Researcher: An exposed tyrosine sits among histidines and charged side chains on the strands of this site. The target is a bacterial N-acetylglutamate synthase, possibly just one domain: MVHYDGKQFVAKENSENGEVSSATVFQYKQEGRILTGTYSGGEILTGTLIGLVDDQGHLRFRYNHVNVDYEIRGGECYSIPEQLADGRIRLHEKWKWNDDSRSEGTSIVEEILR

The starting antibody Fv is: VH: QVQLQESGPGLVKPSETLSLTCTVSGFSDGKNHIHWVRQAPGKGLEWLGVIDDDGSAEYNTPFTSRLTISVDTSKNQFSLKLSSVTAADTAVYYCAREIRGALEHWGQGTLVTVSS VL: EIVLTQSPDFQSVTPKEKVTITCRASQSLSRFFHWYQQKPDQSPKLLIKHISELVSGIPSRFSGSGSGTDFTLTINSLEAEDAATYYCQQSFDLPWTFGQGTKLEIK

Structure prediction before any mutation:
């Protein structure tokens, strides 16, 4: 089972309609099946997420953040893990805004080894 | 164990509207994303479109003018209507439930023949 | 639209041999790529999701691999019951698309 507690991730790719960029860093915590996290950087002043980790390490979470225009934006995301040869985790993500746009996108985030 | 069952008329006349219903039953761990896929006799699989529980639907490009996918969430019923049918629309029609991009559960399919 | 091209279209195989089916995508798919098996007069059945995740109840002789644009389904000792048509499918971007199919027959 993939375990996310104490891991950091950085965005590698994101759809153009997303606000997460290569400057955005995620801090994940996990207690049992519960995932929590914070993120910031790039267009994002501060963000939080909460969700679940399943038996195969898939993530399903909801996120909310304040962007540089002081808008509150949020949505939902699921992540499919890939374990890289060096042991790092790469997350393949599908996300959807929950605002009036309801637009969707994809992203890739990768673990940062300390 | 999620189950899907397609139902509807097996024979439709040219120029009329093909109408099918997919009933979803069994345990579901969240929102339903229901896809429609068809297969002409002896041919491959063709994706038609998708709908989620809030009624948001997306259609494959060739069908945008003829296809409507809808949902009645109180009955867990998903409907497909394809207007102005021709013999080229003869196919087995499947509904399938998606979990995170994969079509995990499929109905048994229903053959619809378009013939005078 | 993302095009998936399978190879071969058709293969006649001897039982217990290793079978490899490939699927090439017209653009990178991340991990949003899946394999299905369809036997005659049956619905498609999901075999492998997200490139390499074997679905519960599918025999371990099936495996998937690949990345980016090139993906492979492997059957590591063909059984007679594996005679079927195999489809790849992408869920990276709408519209979703399937490969044209690969038909396996037993010699």
């Amino acid at each position: 089972m993939v375990h996310y507690d104490g891991k950091q991730f950085v965005a590698k790719e994101n759809s153009e309609n997303g606000e997460v960029s290569s400057a955005t860093v995620f801090q994940y915590k996990q207690e049992g099946r519960i995932l929590t996290g914070t993120y910031s950087g790039g267009e994002i002043l501060t963000g939080t997420l909460i969700g679940l980790v399943d038996d195969q390490g898939h993530l399903r979470f909801r996120y909310n953040h304040v962007n540089v225009d002081y808008e509150i934006r949020g949505g939902e995301c699921y992540s499919i893990p890939e374990q890289l040869a060096d042991g790092r985790i790469r997350l393949h993500e599908k996300w959807k805004w929950n605002d009036d746009s309801r637009s969707e996108g994809t992203s890739i985030v990768e673990e940062i080894l300390r | 164990q999620v189950q899907l069952q397609e139902s509807g008329p097996g024979l439709v006349k040219p120029s009329e509207t093909l109408s099918l219903t997919c009933t979803v039953s069994g345990f579901s761990d969240g929102k339903n994303h229901i896809h429609w896929v068809r297969q002409a006799p002896g041919k491959g699989l063709e994706w038609l479109g998708v709908i989620d529980d809030d009624g948001s639907a997306e259609y494959n490009t060739p069908f945008t003018s003829r296809l409507t996918i809808s949902v009645d969430t109180s009955k867990n019923q998903f409907s497909l209507k394809l207007s102005s049918v021709t013999a080229a629309d003869t196919a087995v029609y499947y509904c399938a439930r998606e979990i995170r991009g994969a079509l995990e559960h499929w109905g048994q399919g229903t053959l619809v023949t378009v013939s005078s | 639209e993302i095009v998936l091209t399978q190879s071969p279209d058709f293969q006649s195989v001897t039982p217990k041999e290793k079978v490899t089916i490939t699927c090439r995508a017209s653009q990178s798919l991340s991990r949003f790529f899946h394999w299905y098996q369809q036997k005659p007069d049956q619905s498609p059945k999901l075999l492998i999701k997200h490139i390499s995740e074997l679905v519960s109840g599918i025999p371990s002789r099936f495996s998937g691999s690949g990345s980016g644009t090139d993906f492979t389904l492997t059957i590591n000792s063909l059984e007679a019951e594996d005679a079927a048509t195999y489809y790849c499918q992408q869920s990276f971007d709408l519209p979703w698309t399937f490969g044209q199919g690969t038909k396996l027959e037993i010699k």

Modeller: All structures and binding outcomes here are computed predictions, not assay results. Numbering is sequential along each chain. Binder residues carry VH or VL, and the rest, like that tyrosine, Y78, are the target's.

Researcher: Would ordering VL R31P give me a better binder?

Modeller: No, a far worse one is predicted. The arginine lies against H92 and forms a salt bridge with E82, while the proline variant has no reliable pose. Proline's rigid backbone may distort CDR-L1.

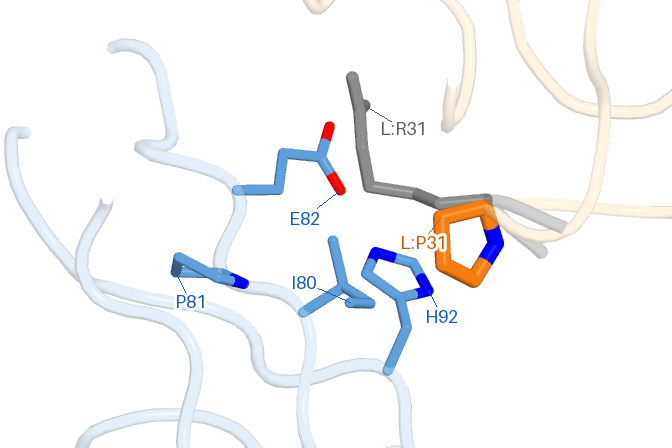
VL R31P is overlaid on the earlier pose near E82 and H92, with the old side chain gray, the new orange and target residues blue. These views use one predicted model apiece and draw its polar contacts as dashes; the text follows the consensus of the predictions, so the two can differ.

Researcher: Can I order VL R31V without worrying about losing binding?

Modeller: Yes, predicted binding holds steady. Valine gives up E82 but keeps H92 and reaches I80, so nonpolar packing may offset the lost salt bridge. The starting design remains the incumbent, our best so far.

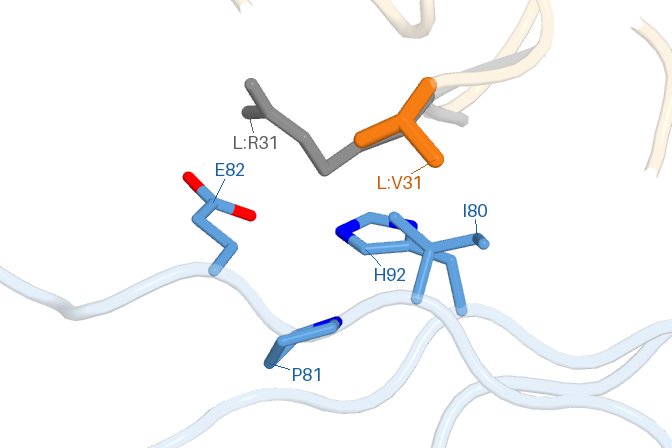
VL R31V is shown with I80, E82 and H92.

Researcher: Assume VL H50F is introduced. Is binding predicted to drop?

Modeller: Yes, it's predicted to drop sharply. This CDR-L2 histidine rests against I80, and with phenylalanine the complex becomes uncertain. The ring's polarity or smaller size may matter.

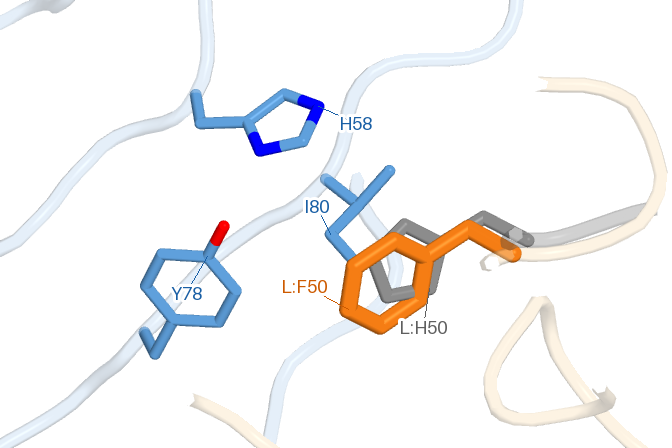
VL H50F is shown with H58, Y78 and I80.

Researcher: Would VL H50G make a better binder?

Modeller: No, predicted binding is far worse. Glycine removes the ring that meets I80, and no convincing pose emerges. Taken with phenylalanine, this suggests a close fit for histidine.

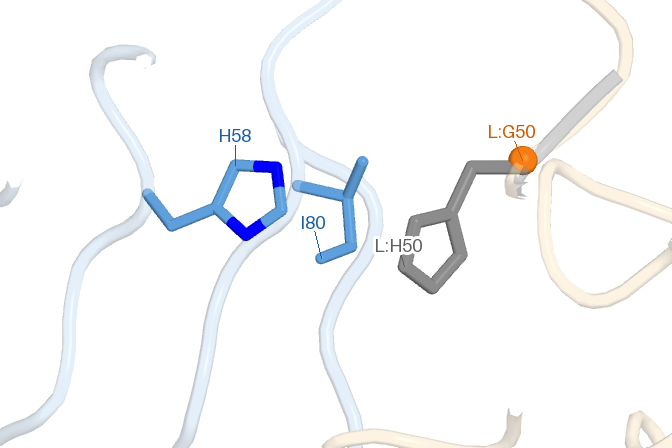
VL H50G is overlaid on the earlier pose near H58 and I80.

Researcher: Can I safely order VL F32Y?

Modeller: No, binding is expected to fall steeply. This CDR-L1 phenylalanine nestles among Y78, H92, E93 and K94. The variant cannot be placed reliably, perhaps because the added hydroxyl has no room.

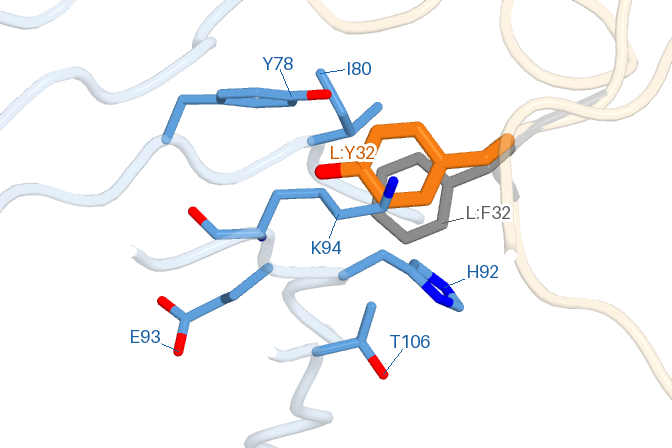
VL F32Y is overlaid on the earlier pose among Y78, H92, E93 and K94.

Researcher: Suppose VH G101I + VL E53A goes in. Does binding drop?

Modeller: Yes, a large drop is predicted, with no dependable pose. The CDR-H3 glycine grazes Y78, and the CDR-L2 glutamate hydrogen-bonds to H58. Crowding by isoleucine or loss of that bond could be responsible.

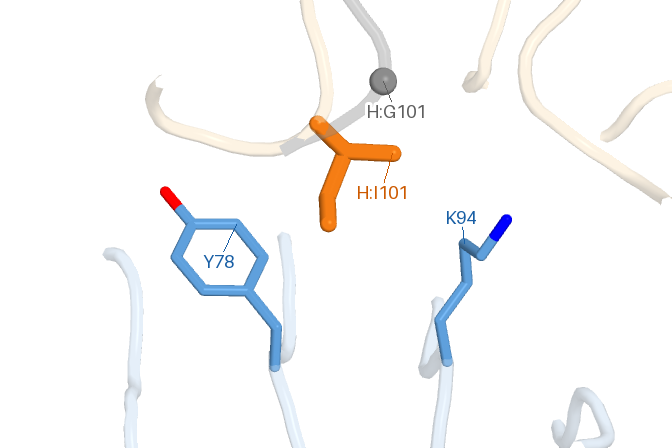
VH G101I is shown with Y78 and K94.

Researcher: Would VL F32E improve on the incumbent?

Modeller: No, it's predicted to be far worse, and its placement is unclear. Glutamate might seem to suit K94, but it removes the aromatic surface against Y78 and H92, which probably matters more.

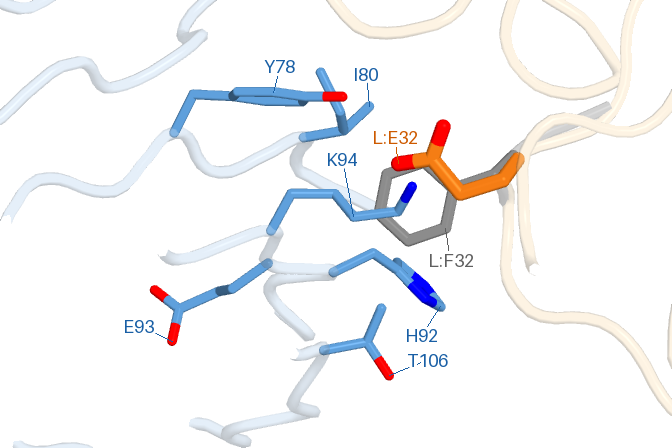
VL F32E is overlaid on the earlier pose among Y78, H92 and K94.

Researcher: Can I order VL L54S without losing binding?

Modeller: Yes, binding is expected to improve. The leucine has no consistent target contact, whereas serine brings a backbone hydrogen bond to Q56, and VL E53 now rests against H58. The smaller residue may let CDR-L2 settle closer. This becomes the incumbent.

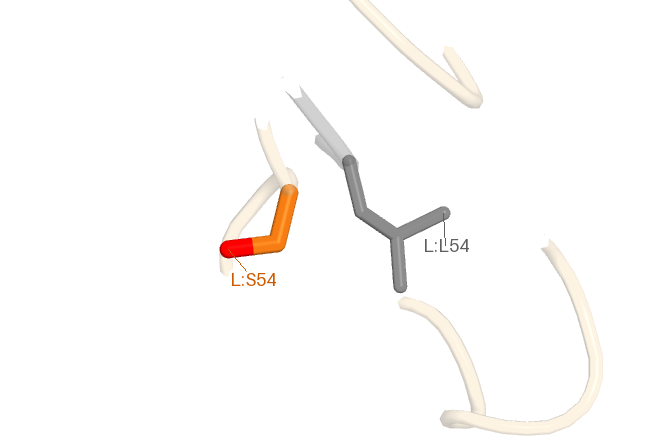
VL L54S is shown with no target residue near enough to draw.

Researcher: Assume VH S56A is added. Does binding fall?

Modeller: Yes, it's predicted to fall a long way, leaving no trustworthy pose. This CDR-H2 serine only brushes K96 and R102. Its hydroxyl may matter, but such light contacts don't explain so large a loss.

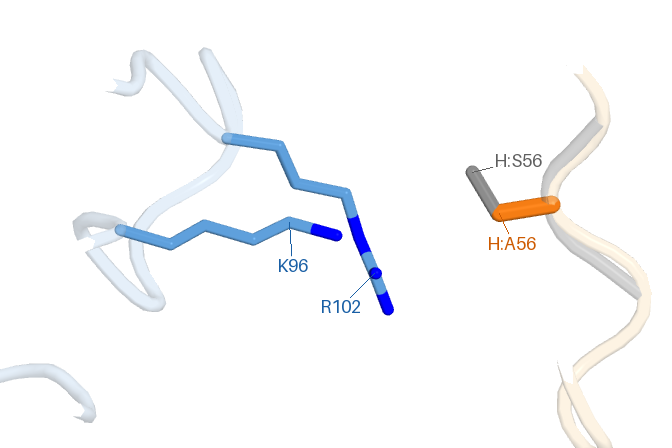
VH S56A is overlaid on the earlier pose near K96 and R102.

Researcher: Would VL K49H + VL S91W give me a better binder?

Modeller: No, a far worse one in the predictions, with an unresolved pose. The framework lysine hydrogen-bonds to Q56, and the CDR-L3 serine's backbone to K94. Histidine may fall short or tryptophan may crowd the loop, but their effects can't be separated.

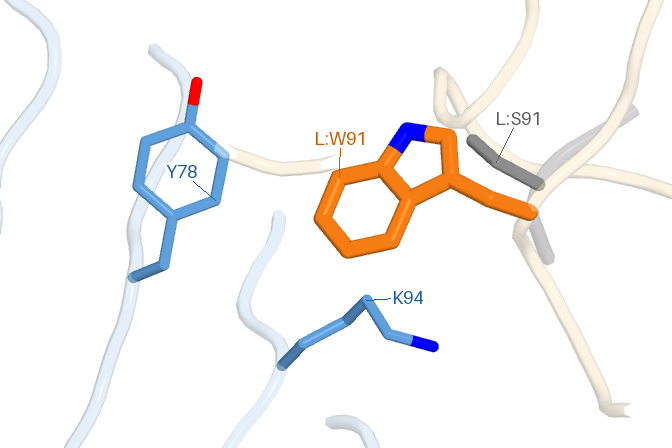
VL S91W is shown with Y78 and K94.

Researcher: Is VL K49Y + VL E53T safe to order?

Modeller: No, modelled binding drops heavily. The lysine bonds to Q56, while the glutamate bonds to and lies against H58. The variant finds no clear pose, possibly because both polar contacts are disturbed.

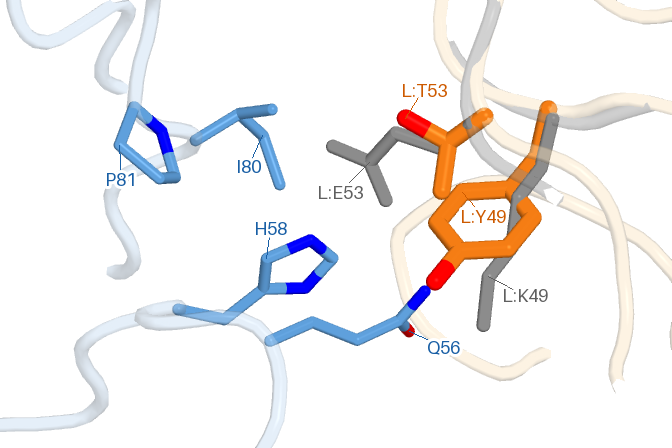
VL K49Y + VL E53T is overlaid on the earlier pose near Q56 and H58.

Researcher: If VL L94Y is introduced, is binding predicted to drop?

Modeller: No, it's predicted to rise. The CDR-L3 leucine makes no lasting contact, and tyrosine only just reaches E104, so the contacts hardly explain the gain. The mutation joins VL L54S in the incumbent.

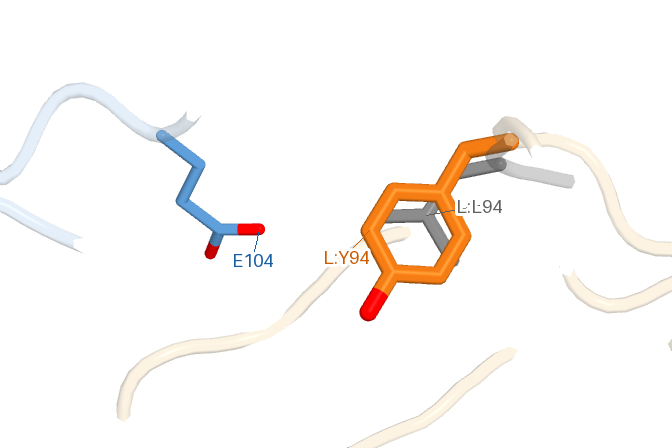
VL L94Y is shown with E104.

Researcher: Would VL R31V + VL E53Y beat what I have now?

Modeller: Yes, a better binder is predicted, and both mutations carry forward. Valine again trades E82 for I80 and keeps H92. Where glutamate meets only H58, tyrosine spreads over Q56, H58 and I80 and hydrogen-bonds to the P81 backbone. Valine alone is neutral in the starting design, so tyrosine probably contributes more.

Elsewhere, VH S56 gains a hydrogen bond to K96 and VL S54 another to Q56, although VH R100 loses its bond to H58 and VH K31 nears the like-charged R62.

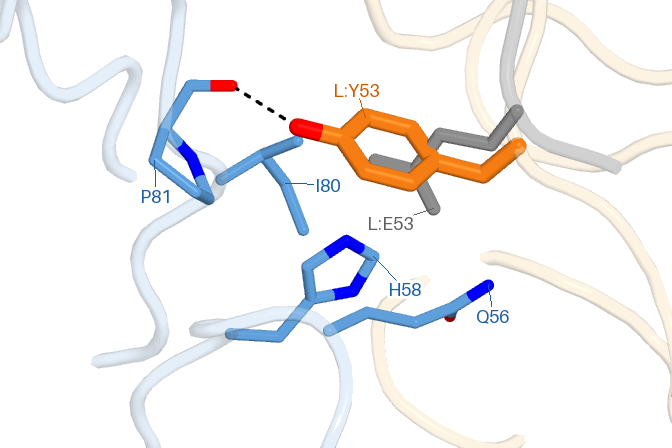
VL E53Y is shown with Q56, H58, I80 and P81.

Researcher: Can I order VH H33K without worry?

Modeller: No, binding is expected to drop greatly. The CDR-H1 histidine has no regular contact, and lysine forms a salt bridge with E104. Bonds also appear from VH D54 to K96, the VH G101 backbone to Y78 and VL Y94 to E104. However, VH R100 comes off H58 and VL S54 loses a bond to Q56. These contacts don't readily explain the loss, and they show that a new salt bridge guarantees nothing.

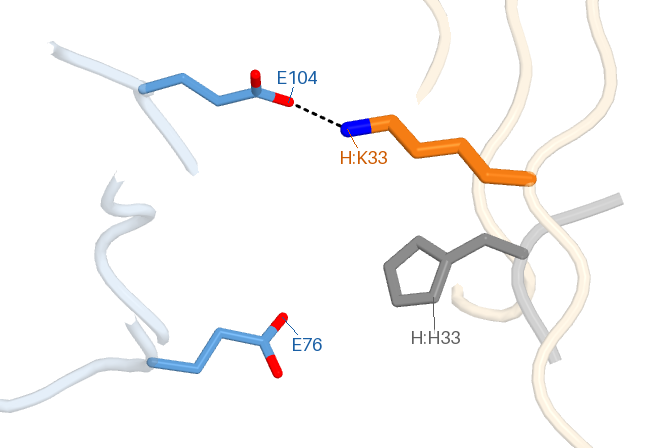
VH H33K is shown with E76 and E104.

Researcher: Assume VH D52R is introduced. Does binding weaken?

Modeller: Yes, it's predicted to weaken. The CDR-H2 aspartate pairs with K96, despite lying near E76. Arginine pairs with E104 instead but puts positive charge beside K96, apparently a poor exchange.

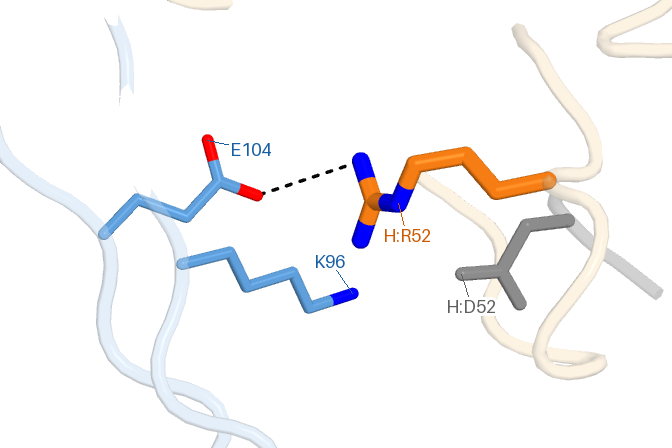
VH D52R is shown with K96 and E104.

Researcher: Would VL F92L give me a better binder?

Modeller: No, an equivalent one is predicted, so the incumbent stays. Both residues hydrogen-bond to K94 through the backbone, which probably explains why the side chain can change.

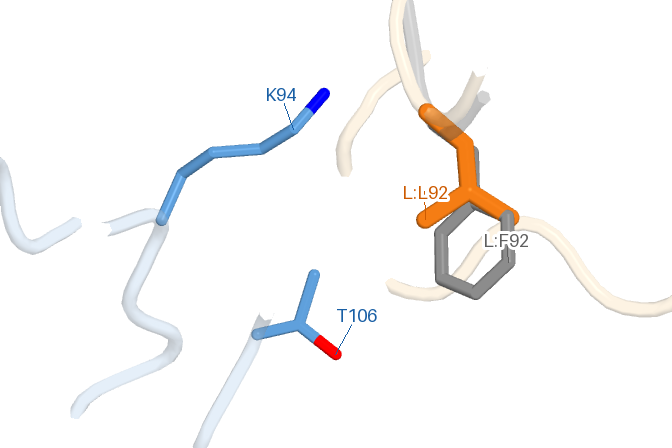
VL F92L is shown with K94 and T106.

Researcher: Can I order VH R100L + VL F32Y and keep binding?

Modeller: No, a severe loss is predicted, with no credible pose. The CDR-H3 arginine forms a salt bridge with the target's D54 and lies against H58 and Y78, though close to positive R60. Leucine cannot keep that bridge. The phenylalanine meets Y78, H92 and K94, and since VL F32Y alone already fares very badly, leucine's share is unknown.

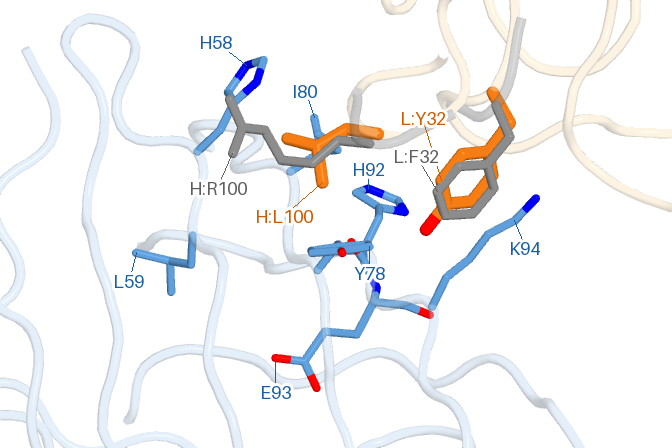
VH R100L + VL F32Y is shown with H58, Y78, H92 and K94.

Researcher: Which design ranks best overall?

Modeller: The one carrying VL R31V + VL E53Y + VL L54S + VL L94Y. It is predicted to bind far better than the start, with moderate confidence in its interface. Its sequence is: VH: QVQLQESGPGLVKPSETLSLTCTVSGFSDGKNHIHWVRQAPGKGLEWLGVIDDDGSAEYNTPFTSRLTISVDTSKNQFSLKLSSVTAADTAVYYCAREIRGALEHWGQGTLVTVSS VL: EIVLTQSPDFQSVTPKEKVTITCRASQSLSVFFHWYQQKPDQSPKLLIKHISYSVSGIPSRFSGSGSGTDFTLTINSLEAEDAATYYCQQSFDYPWTFGQGTKLEIK

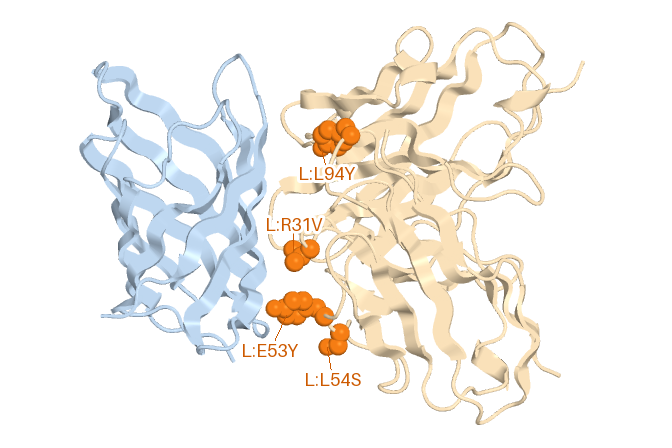
The final complex shows the target in pale blue, the binder in pale orange and the changed side chains as orange spheres.

Researcher: What does this target want from a binder?

Modeller: The predictions favor ring side chains laid across its strands: phenylalanine at VL 32 against Y78, H92 and K94, histidine at VL 50 against I80, and tyrosine at VL 53 over Q56, H58 and I80. They also favor a small serine at VL 54 near Q56 and, for less clear reasons, tyrosine at VL 94. VL 31 accepts valine or arginine. The backbones of VL 91 and VL 92 hold K94, with phenylalanine or leucine tolerated at the latter.

VH supplies the charge pairing in the model. VH D29 meets R60, VH D52 meets K96, VH D54 meets R102, and VH R100 meets the target's D54, while the serine at VH 56 hydrogen-bonds to K96. Of those charged positions, only VH 52 is varied alone.

The predictions argue against proline at VL 31, tyrosine or glutamate at VL 32, phenylalanine or glycine at VL 50, alanine at VH 56, and positive charge at VH 33 or VH 52, even when it pairs with E104.